Biochemist: The target is rubrerythrin, with this sequence: MNDCASYYTGLPARLLEYIADETSDSLYYQELARAARDPRTRELLLEFARDEAGHATNFRQSYRQITGMEAPLQKLQPPQVPDYCEAIKERIIAESGDLVKYGEESVCAPERELKDLFYLTSLVEGKHGLRLTTMLCGVR

The starting antibody Fv, numbered sequentially along each chain, is: VH: EVQLVESGGGLVQPGGSLRLSCAASEFTIEDYVMSWVRQAPGKGLEWVSVIFIIGNTQYADSVKGRFTISRDSSKNTLYLQMNSLRAEDTAVYYCARNSLYSYFEYWGQGTLVTVSS VL: DIQMTQPPSPLFASVGDRVTITCRASQSIGNWLAWYQQKPGKAPKLLIYKASTLHSGVPSRFSGSGSETEFTLTISSLQPDDFATYYCQQGDSFPFTFGQGTKVEIK

Predicted complex (target, then binder):
């Protein structure tokens, strides 16, 4: 069982990190969708982009409710997207990492709605990882 | 089940003070955003104050500077210290647990504050 | 402050009627709207949050719709237990504000 003591002490800083991560991931998927090889894949990548933007929005709302303050706006650089095949492989690794990261947050969150937010976010990240495997170069 | 029980209401003269208490059960008060909401007799609902999980507070303009929200984790209790009371503060005061989606999910039964000379 | 406007009270209805209560916000609040039911001498009860999500334990005859500035609470078939006052509340920005309430009374 993870040690969840003092969970709220570091949570605001982690939420700011997650907001930035999810926002950057949304931009990444938008750019990756431009390189998609067929319309179905393009639609899925745009769906992932919308999902990531939604996660950022939900984390901003959580930050406001936990702290009473609005999360600071951050200037994000456009993501550097490598060759399509390499980008897909990188995203599979990143999404599976996010599955675990948000799953661990869900385990420790003491407030029910925050626990559910992290749980559902974790599931969506895992789903993205699985769907990305269908886009690997050489898979028919 | 979640329960919130308010106490400390009563009759007080203008300019007086009261402290309201809200005892919480089945959850740790510091893990949730907590609010006070009031309702003047025969009138609608008015949000009064909130304490956020990390301890920050906000107040309606009508009570700012006169009311103080606080909590005591050892007693699992929310407080509202009301100073410089006015007739327009006459209301039933409800303790409420906020959701992260900015709604009041659980409410106590309320405690009546009457400010009258 | 965001003003929340509900129709004048009372709204008269009979058991079995379809009842609609509207709520207008003075500016866009997205879907950050909740509906509460309150009976005399009782605390309000949450019915609906995020404009259309039914709170746990609330009968399915209650539903919510709308976004931005116009919202509707619907009771599909009014039951005797539903005669009460209904409030909308915005949670988009502080201070949180409520509509003035719409009382549903027996015809």
């Amino acid at each position: 069982m993870n040690d969840c003591a003092s969970y709220y002490t570091g949570l605001p800083a982690r939420l700011l990190e997650y907001i930035a991560d999810e926002t950057s991931d949304s931009l990444y998927y938008q750019e990756l969708a431009r390189a998609a090889r067929d319309p179905r894949t393009r639609e899925l990548l745009l769906e992932f982009a919308r999902d990531e933007a939604g996660h950022a929005t939900n984390f901003r709302q959580s930050y406001r409710q936990i702290t009473g303050m609005e999360a600071p706006l951050q200037k994000l650089q456009p993501p550097q997207v490598p060759d399509y095949c390499e980008a897909i492989k990188e995203r599979i690794i990143a999404e599976s990492g996010d599955l675990v990261k948000y799953g661990e947050e869900s385990v420790c969150a003491p407030e029910r709605e925050l626990k559910d937010l992290f749980y559902l976010t974790s599931l969506v990240e895992g789903k993205h990882g699985l769907r990305l495997t269908t886009m690997l170069c050489g898979v028919r | 089940e979640v329960q919130l029980v308010e106490s400390g209401g009563g009759l007080v003269q203008p300019g007086g003070s009261l402290r309201l208490s809200c005892a919480a059960s089945e959850f740790t008060i510091e893990d949730y955003v907590m609010s006070w909401v009031r309702q003047a007799p025969g009138k609608g609902l008015e949000w009064v104050s909130v304490i956020f999980i990390i301890g920050n507070t906000q107040y309606a303009d009508s009570v700012k500077g006169r009311f103080t929200i606080s909590r005591d984790s050892s007693k699992n209790t929310l407080y509202l210290q009301m100073n410089s009371l006015r007739a327009e503060d006459t209301a039933v005061y409800y303790c409420a647990r906020n959701s992260l989606y900015s709604y009041f999910e659980y409410w106590g039964q309320g405690t009546l504050v009457t400010v009258s000379s | 402050d965001i003003q929340m406007t509900q129709p004048p009270s009372p709204l008269f209805a009979s058991v079995g009627d379809r009842v609609t209560i509207t709520c207008r916000a003075s500016q866009s609040i997205g879907n950050w709207l909740a509906w509460y039911q309150q009976k005399p001498g009782k605390a309000p009860k949450l019915l609906i949050y995020k404009a259309s999500t039914l709170h746990s334990g609330v009968p399915s005859r209650f539903s919510g719709s709308g976004s931005e500035t116009e919202f509707t609470l619907t009771i599909s078939s009014l039951q005797p237990d539903d005669f009460a006052t209904y409030y909308c509340q915005q949670g988009d920005s502080f201070p949180f504000t409520f509509g003035q309430g719409t009382k549903v009374e027996i015809k």

Structural biologist: The structures and effects we discuss are a model's predictions, plausible but not confirmed by measurement.

Biochemist: What does heavy-chain Y101->M do in the first trial?

Structural biologist: Predicted affinity decreases. Methionine rests against target E113 as tyrosine does, but heavy-chain D31 stops packing against target Y8, and heavy-chain I53 loses its backbone hydrogen bond to target I66. The ring may help seat the neighbouring loops. The starting antibody remains the working design.

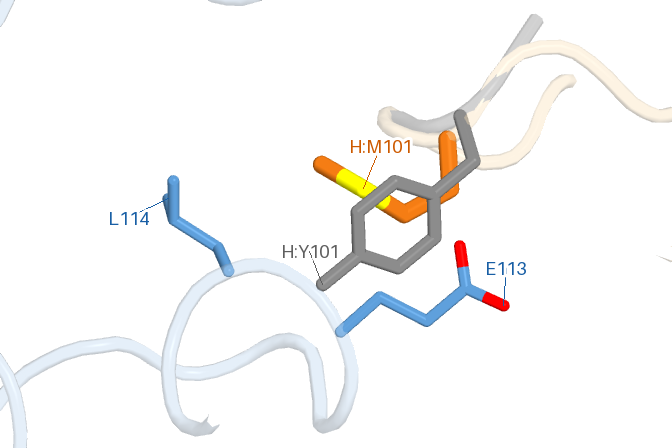
Heavy-chain Y101->M near target E113 and L114, with the old binder overlaid on the new pose (old side chain gray, new orange, target blue). These views use one predicted model apiece and draw its polar contacts as dashes; the text counts only contacts that most of the models share.

Biochemist: And heavy-chain Y32->N?

Structural biologist: Predicted affinity decreases sharply. Tyrosine lies against target E111, whereas the asparagine variant cannot be placed reliably on the target. A small amide probably cannot replace the ring's broad surface.

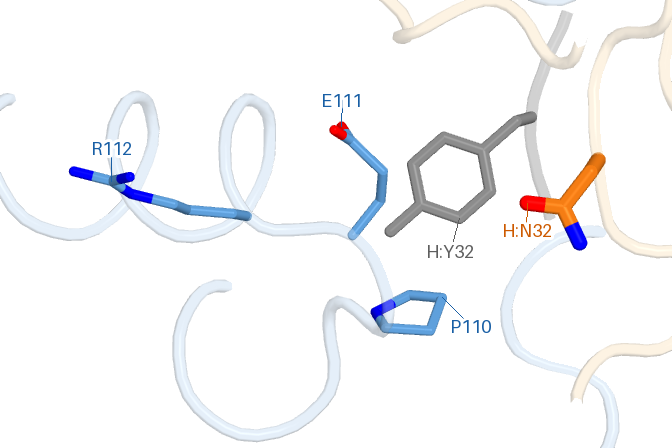
Heavy-chain Y32->N beside target P110, E111 and R112.

Biochemist: What about heavy-chain I54->V and L100->F with light-chain G91->Y?

Structural biologist: There is a large decrease in predicted affinity. Beforehand, heavy-chain I54 meets target I66 and T67, heavy-chain L100 sits against target E111, E113 and L114, and light-chain G91 grazes target R64. The variant's placement is too uncertain to reveal which substitution matters.

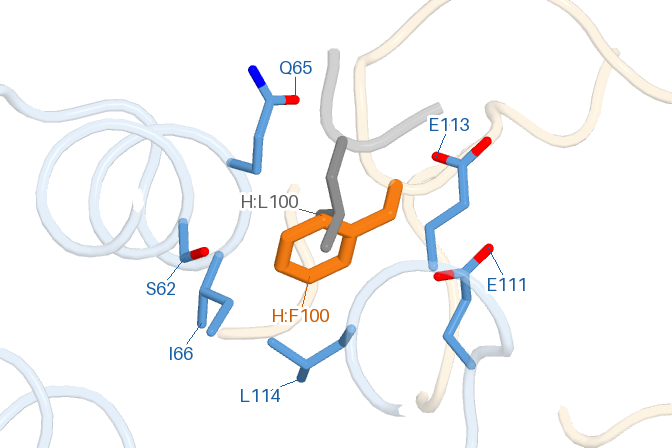
Heavy-chain L100->F among target S62, Q65, I66, E111, E113 and L114.

Biochemist: Suppose light-chain G91->Y comes with heavy-chain N56->R, S99->H and Y101->E?

Structural biologist: Predicted affinity decreases steeply, and no dependable binding geometry emerges. Heavy-chain N56 originally hydrogen-bonds to the backbone of target T67, while heavy-chain Y101 leans on target E113. A glutamate there might repel E113, but this trial does not isolate that effect.

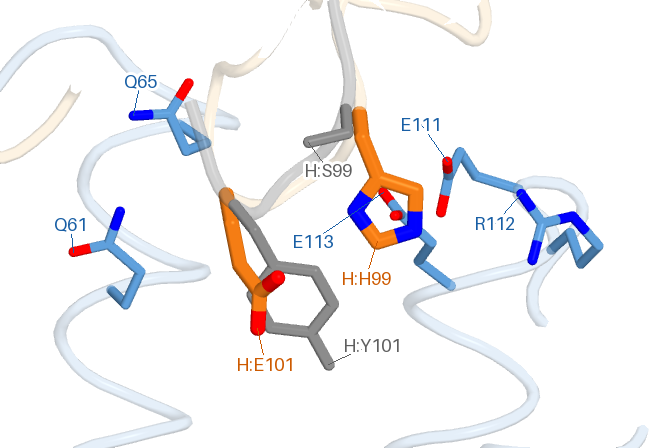
Heavy-chain Y101->E and S99->H, overlaid on the earlier pose, near target Q61, Q65 and E113.

Biochemist: How do heavy-chain D31->E and I54->R fare with light-chain F94->P?

Structural biologist: They decrease predicted affinity, and the antibody shifts. Heavy-chain residue 31 leaves target Y8 and P110 for S6. Heavy-chain residue 54 trades its backbone bond to target I66 and packing against T67 for a hydrogen bond to Y63. Light-chain residue 94 loses a faint contact with target R64. Some new packing appears elsewhere, apparently too little to compensate.

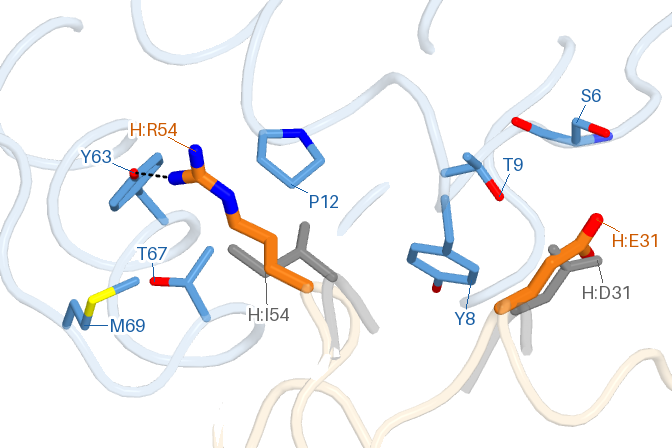
Heavy-chain I54->R and D31->E near target S6, Y8, Y63 and T67, with the old binder overlaid on the new pose.

Biochemist: What happens with heavy-chain Q58->P alone?

Structural biologist: Predicted affinity decreases greatly, leaving no trustworthy complex. The glutamine hydrogen-bonds to the backbone of target G68. Proline cannot donate such a bond and may also distort the antibody's own backbone.

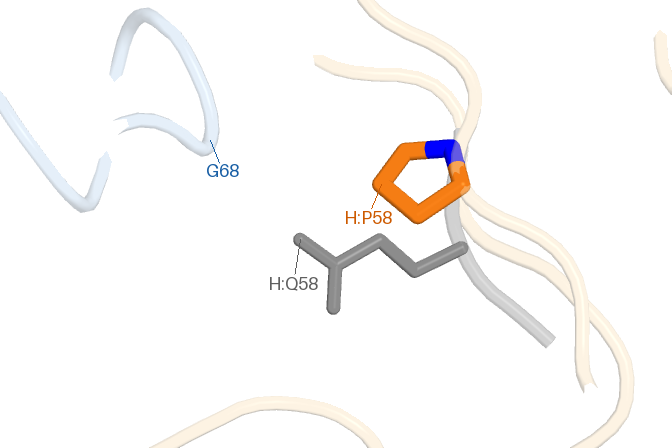
Heavy-chain Q58->P beside target G68.

Biochemist: And heavy-chain D31->E, F52->P and N56->S together?

Structural biologist: A large decrease in predicted affinity follows. Heavy-chain F52 originally spans target Q65 through G68, where a helix ends, with heavy-chain N56 bonding alongside. The new contacts are uncertain, so loss of the ring is only one plausible cause.

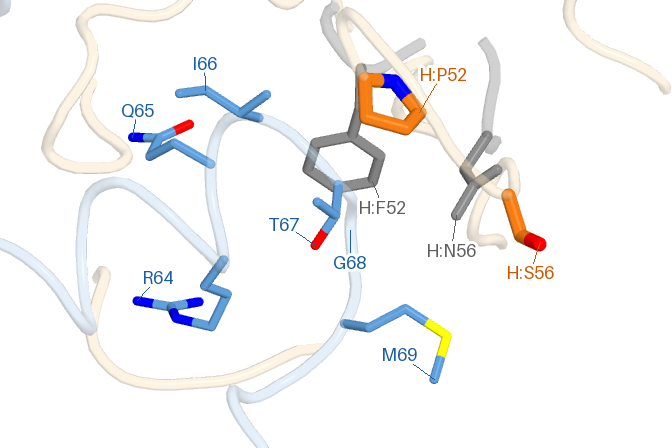
Heavy-chain F52->P and N56->S along target R64 through M69.

Biochemist: What about heavy-chain S99->D, L100->Y, Y101->M and S102->N, all in CDR-H3?

Structural biologist: Predicted affinity decreases markedly. The original loop bridges two target patches, packing around E113 and hydrogen-bonding to Q61 and Q65. The rewritten loop yields no convincing arrangement. Aspartate near target E113 could be unfavourable, but the four effects cannot be separated.

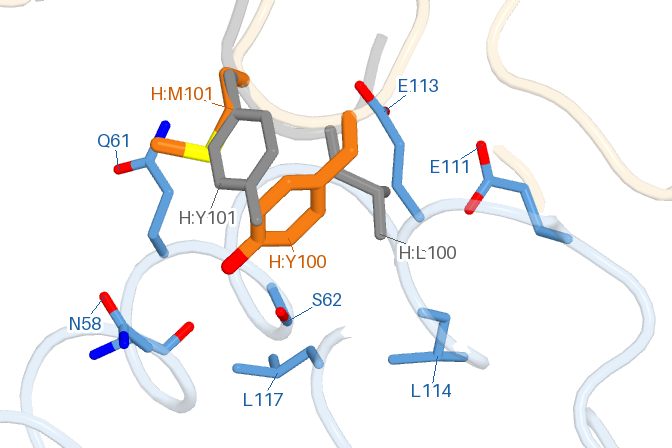
Heavy-chain L100->Y and Y101->M, overlaid on the earlier pose, near target Q61, S62, E111, E113 and L114.

Biochemist: What does heavy-chain E30->D do?

Structural biologist: Predicted affinity is essentially unchanged. Neither acidic side chain keeps a contact with the target, so its length seems unimportant. The working design is still the starting one.

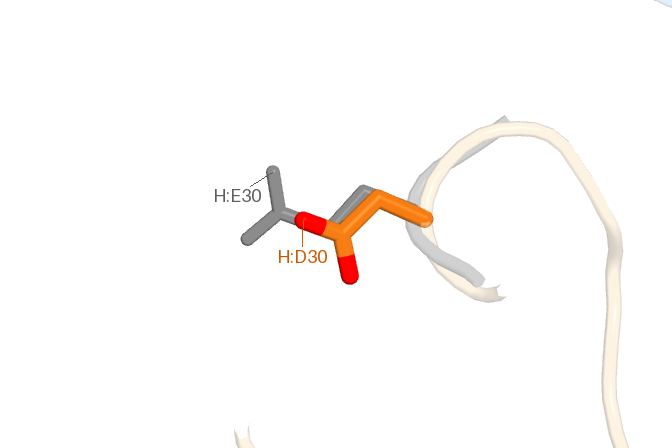
Heavy-chain E30->D, with no target residue close enough to draw.

Biochemist: How about heavy-chain V33->K and I54->V with light-chain D92->K?

Structural biologist: Predicted affinity increases, and all three enter the working design. Heavy-chain V33 only brushes target Q65, whereas the longer lysine hydrogen-bonds to it. Heavy-chain V54 keeps the backbone bond to target I66 and now packs against I66 as well as T67. Light-chain residue 92 still bonds to target R64 through its backbone, which needs no particular side chain. Elsewhere, heavy-chain L100 gains packing with target I66, though contacts with target Q61 disappear. A closer grip on the helix end may explain the gain, but no single substitution can claim it.

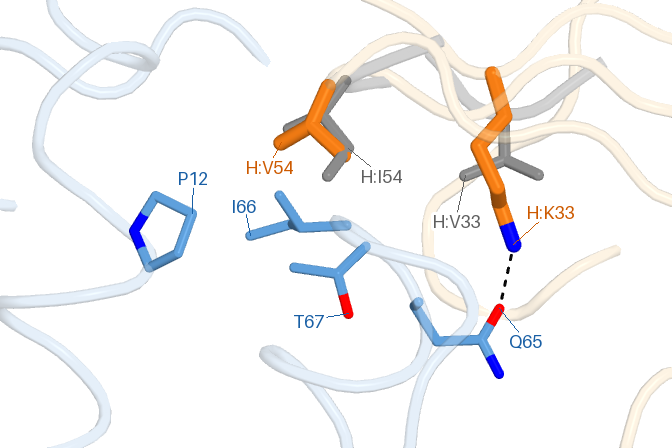
Heavy-chain I54->V and V33->K near target P12, Q65, I66 and T67.

Biochemist: What comes of heavy-chain E30->D and L100->F with light-chain T53->S and G91->Y?

Structural biologist: They increase predicted affinity, and the working design takes all four. Heavy-chain F100 keeps leucine's packing against target Q65, I66, E111 and L114, reaches S62, and adds a bond from its backbone to target E113. The larger ring plausibly fills the space between the helices better, though it is not tested alone. The other three new residues make no lasting target contact.

Heavy-chain V54 and F100 and light-chain Y91, so costly together in the starting antibody, are now all present. Their effect seems to depend on the surrounding sequence.

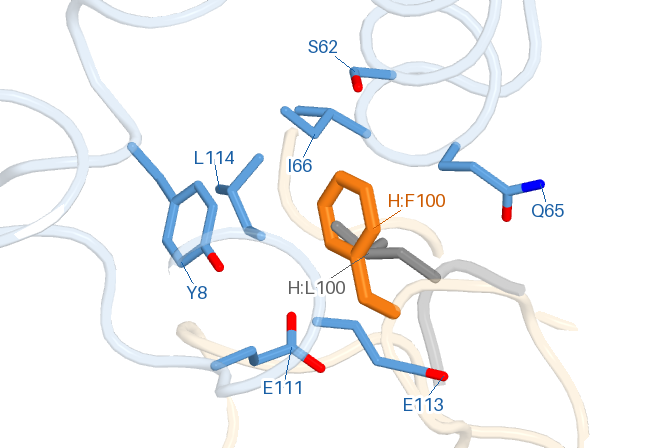
Heavy-chain L100->F amid target S62, Q65, I66, E111, E113 and L114.

Biochemist: And heavy-chain S99->T?

Structural biologist: Predicted affinity decreases. In the working design, this serine hydrogen-bonds to target E113, while threonine merely skims E111 and E113. Its extra methyl group may turn the hydroxyl away, so serine stays.

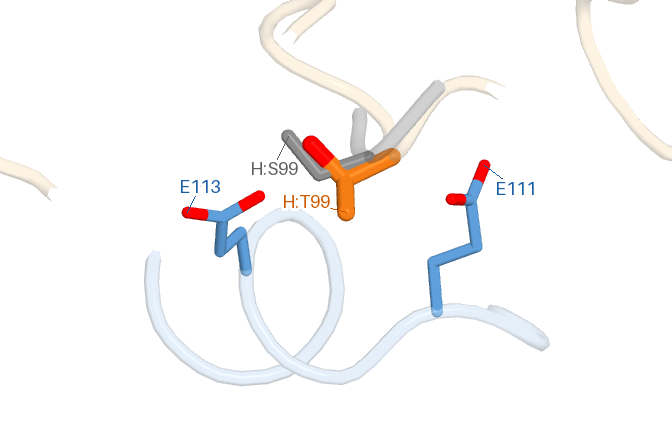
Heavy-chain S99->T beside target E111 and E113.

Biochemist: What is the effect of heavy-chain F52->H?

Structural biologist: Predicted affinity decreases sharply. Histidine still meets target I66, T67 and G68 but misses Q65. Nearby, heavy-chain V54 loses both its backbone bond and its packing with target I66, and heavy-chain N56 stops packing against target T67. Despite new contacts elsewhere, the smaller, more polar ring seems to loosen CDR-H2 from the helix end.

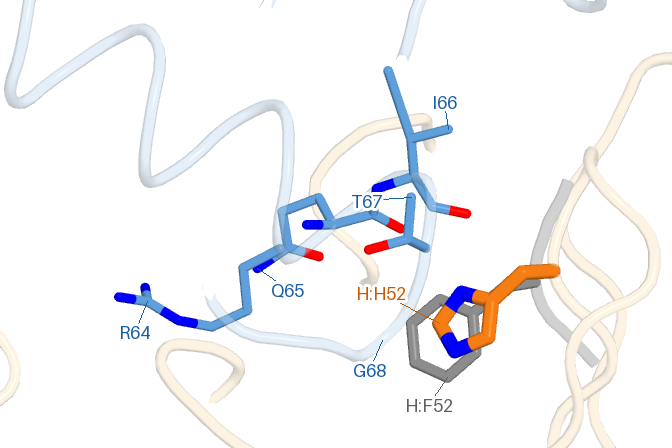
Heavy-chain F52->H against target R64 through G68.

Biochemist: Suppose heavy-chain D30->S and D31->N accompany light-chain W32->E and H55->R?

Structural biologist: That combination decreases predicted affinity. Light-chain W32 lies against target Q61, and glutamate gives up that contact. Heavy-chain N31 keeps target Y8 and adds P110, while the other two positions remain unengaged. Heavy-chain F100 also loses its backbone bond to target E111. Removing tryptophan's broad surface is a reasonable but unproven explanation.

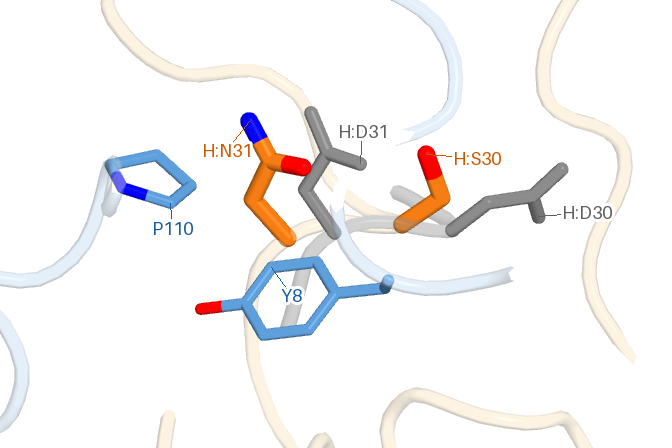
Heavy-chain D31->N and D30->S near target Y8 and P110.

Biochemist: What about light-chain P95->L?

Structural biologist: Predicted affinity increases, and leucine joins the working design. Neither residue holds a target contact, so the effect looks indirect. Light-chain F94 now packs against target R64 and Q65, and the backbone of light-chain K92 bonds to R64, although heavy-chain F52 slips off target Q65. Releasing proline's constraint may let CDR-L3 settle against the helix.

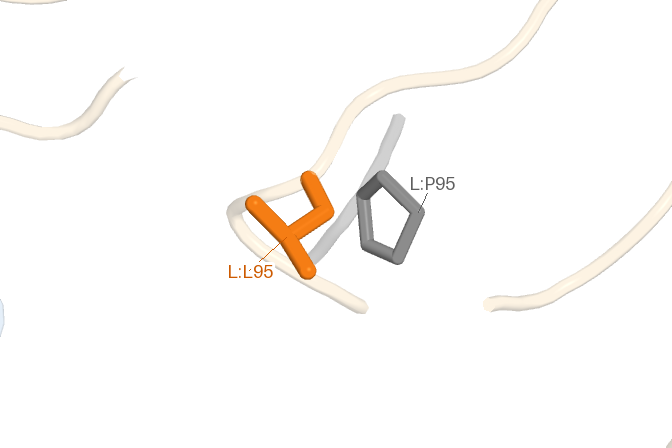
Light-chain P95->L, with no target residue near enough to show.

Biochemist: How do heavy-chain Y32->R and F52->L fare with light-chain S93->D?

Structural biologist: The result is a decrease in predicted affinity. Heavy-chain R32 preserves the packing against target E111, and light-chain residue 93 remains marginal to target R64. Heavy-chain L52, however, retains only target T67, losing I66 and G68, and neighbouring heavy-chain I53 also stops packing against I66. Leucine probably covers this surface less well than a flat ring.

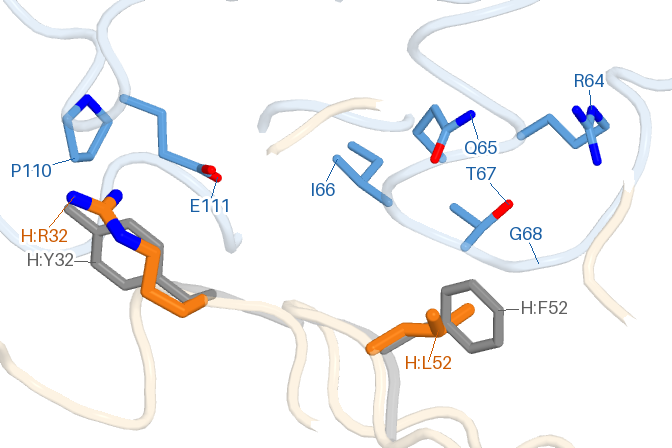
Heavy-chain F52->L and Y32->R with target R64 through G68, P110 and E111.

Biochemist: And heavy-chain F52->I, Q58->R and F100->L?

Structural biologist: Predicted affinity decreases greatly. Heavy-chain residue 52 loses target G68, residue 100 loses target S62, and heavy-chain K33 no longer bonds to the backbone of target Q65. Heavy-chain R58 gains a hydrogen bond to the backbone of target G68, and others form elsewhere, but they apparently cannot offset those losses.

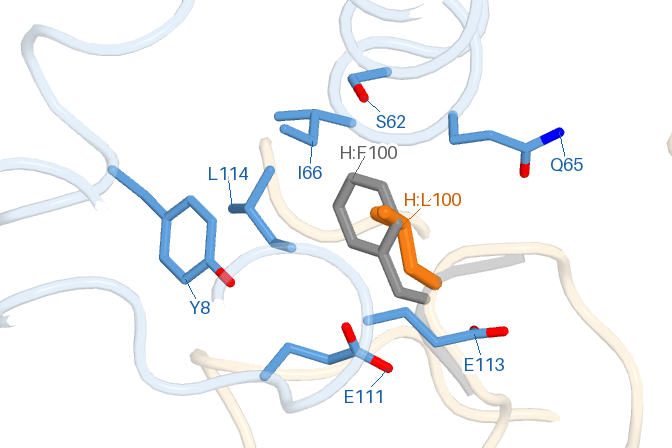
Heavy-chain F100->L among target S62, Q65, I66, E111, E113 and L114.

Biochemist: Which design is best overall?

Structural biologist: The working design after light-chain P95->L, with a large increase in predicted affinity over the start. It carries heavy-chain E30->D, V33->K, I54->V and L100->F, plus light-chain T53->S, G91->Y, D92->K and P95->L. Its interface is modelled with confidence, and its sequence is: VH: EVQLVESGGGLVQPGGSLRLSCAASEFTIDDYKMSWVRQAPGKGLEWVSVIFIVGNTQYADSVKGRFTISRDSSKNTLYLQMNSLRAEDTAVYYCARNSFYSYFEYWGQGTLVTVSS VL: DIQMTQPPSPLFASVGDRVTITCRASQSIGNWLAWYQQKPGKAPKLLIYKASSLHSGVPSRFSGSGSETEFTLTISSLQPDDFATYYCQQYKSFLFTFGQGTKVEIK

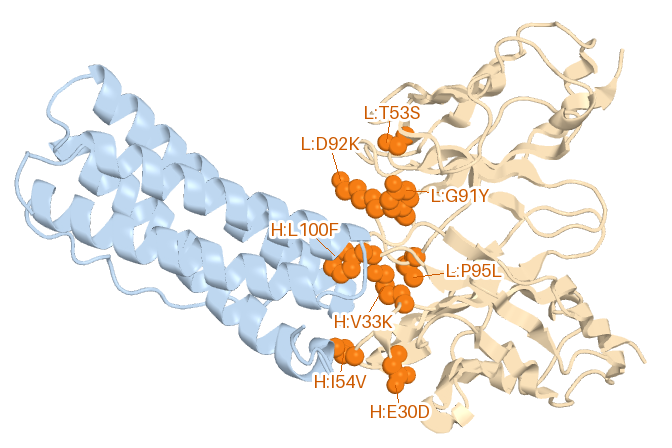
The whole final complex, with the target pale blue, the binder pale orange and side chains that differ from the start as orange spheres.

Biochemist: So what does this target want from a binder?

Structural biologist: The predictions favor aromatic packing and well-placed hydrogen bonds on two target patches, Q61 through G68 and P110 through L114. On the heavy chain, F52 covers the helix end and F100 bridges both patches. Hydrophobic heavy-chain I53 and V54 pair their backbones with target I66, while heavy-chain N56 bonds to the backbone of target T67. Heavy-chain K33 and S102 offer polar partners to target Q65, and heavy-chain tyrosines 32, 101 and 103 cover target E111 or E113. Light-chain W32 and F94 add rings along the target's Q61 to Q65 stretch, with F94 apparently helped by leucine at light-chain 95.

The predictions argue against replacing the heavy-chain rings at 32, 52 and 101, against proline at heavy-chain 58, and against threonine for the small serine at heavy-chain 99. They also favor judging substitutions in context, since a set that is costly in one background can belong to an improved design in another.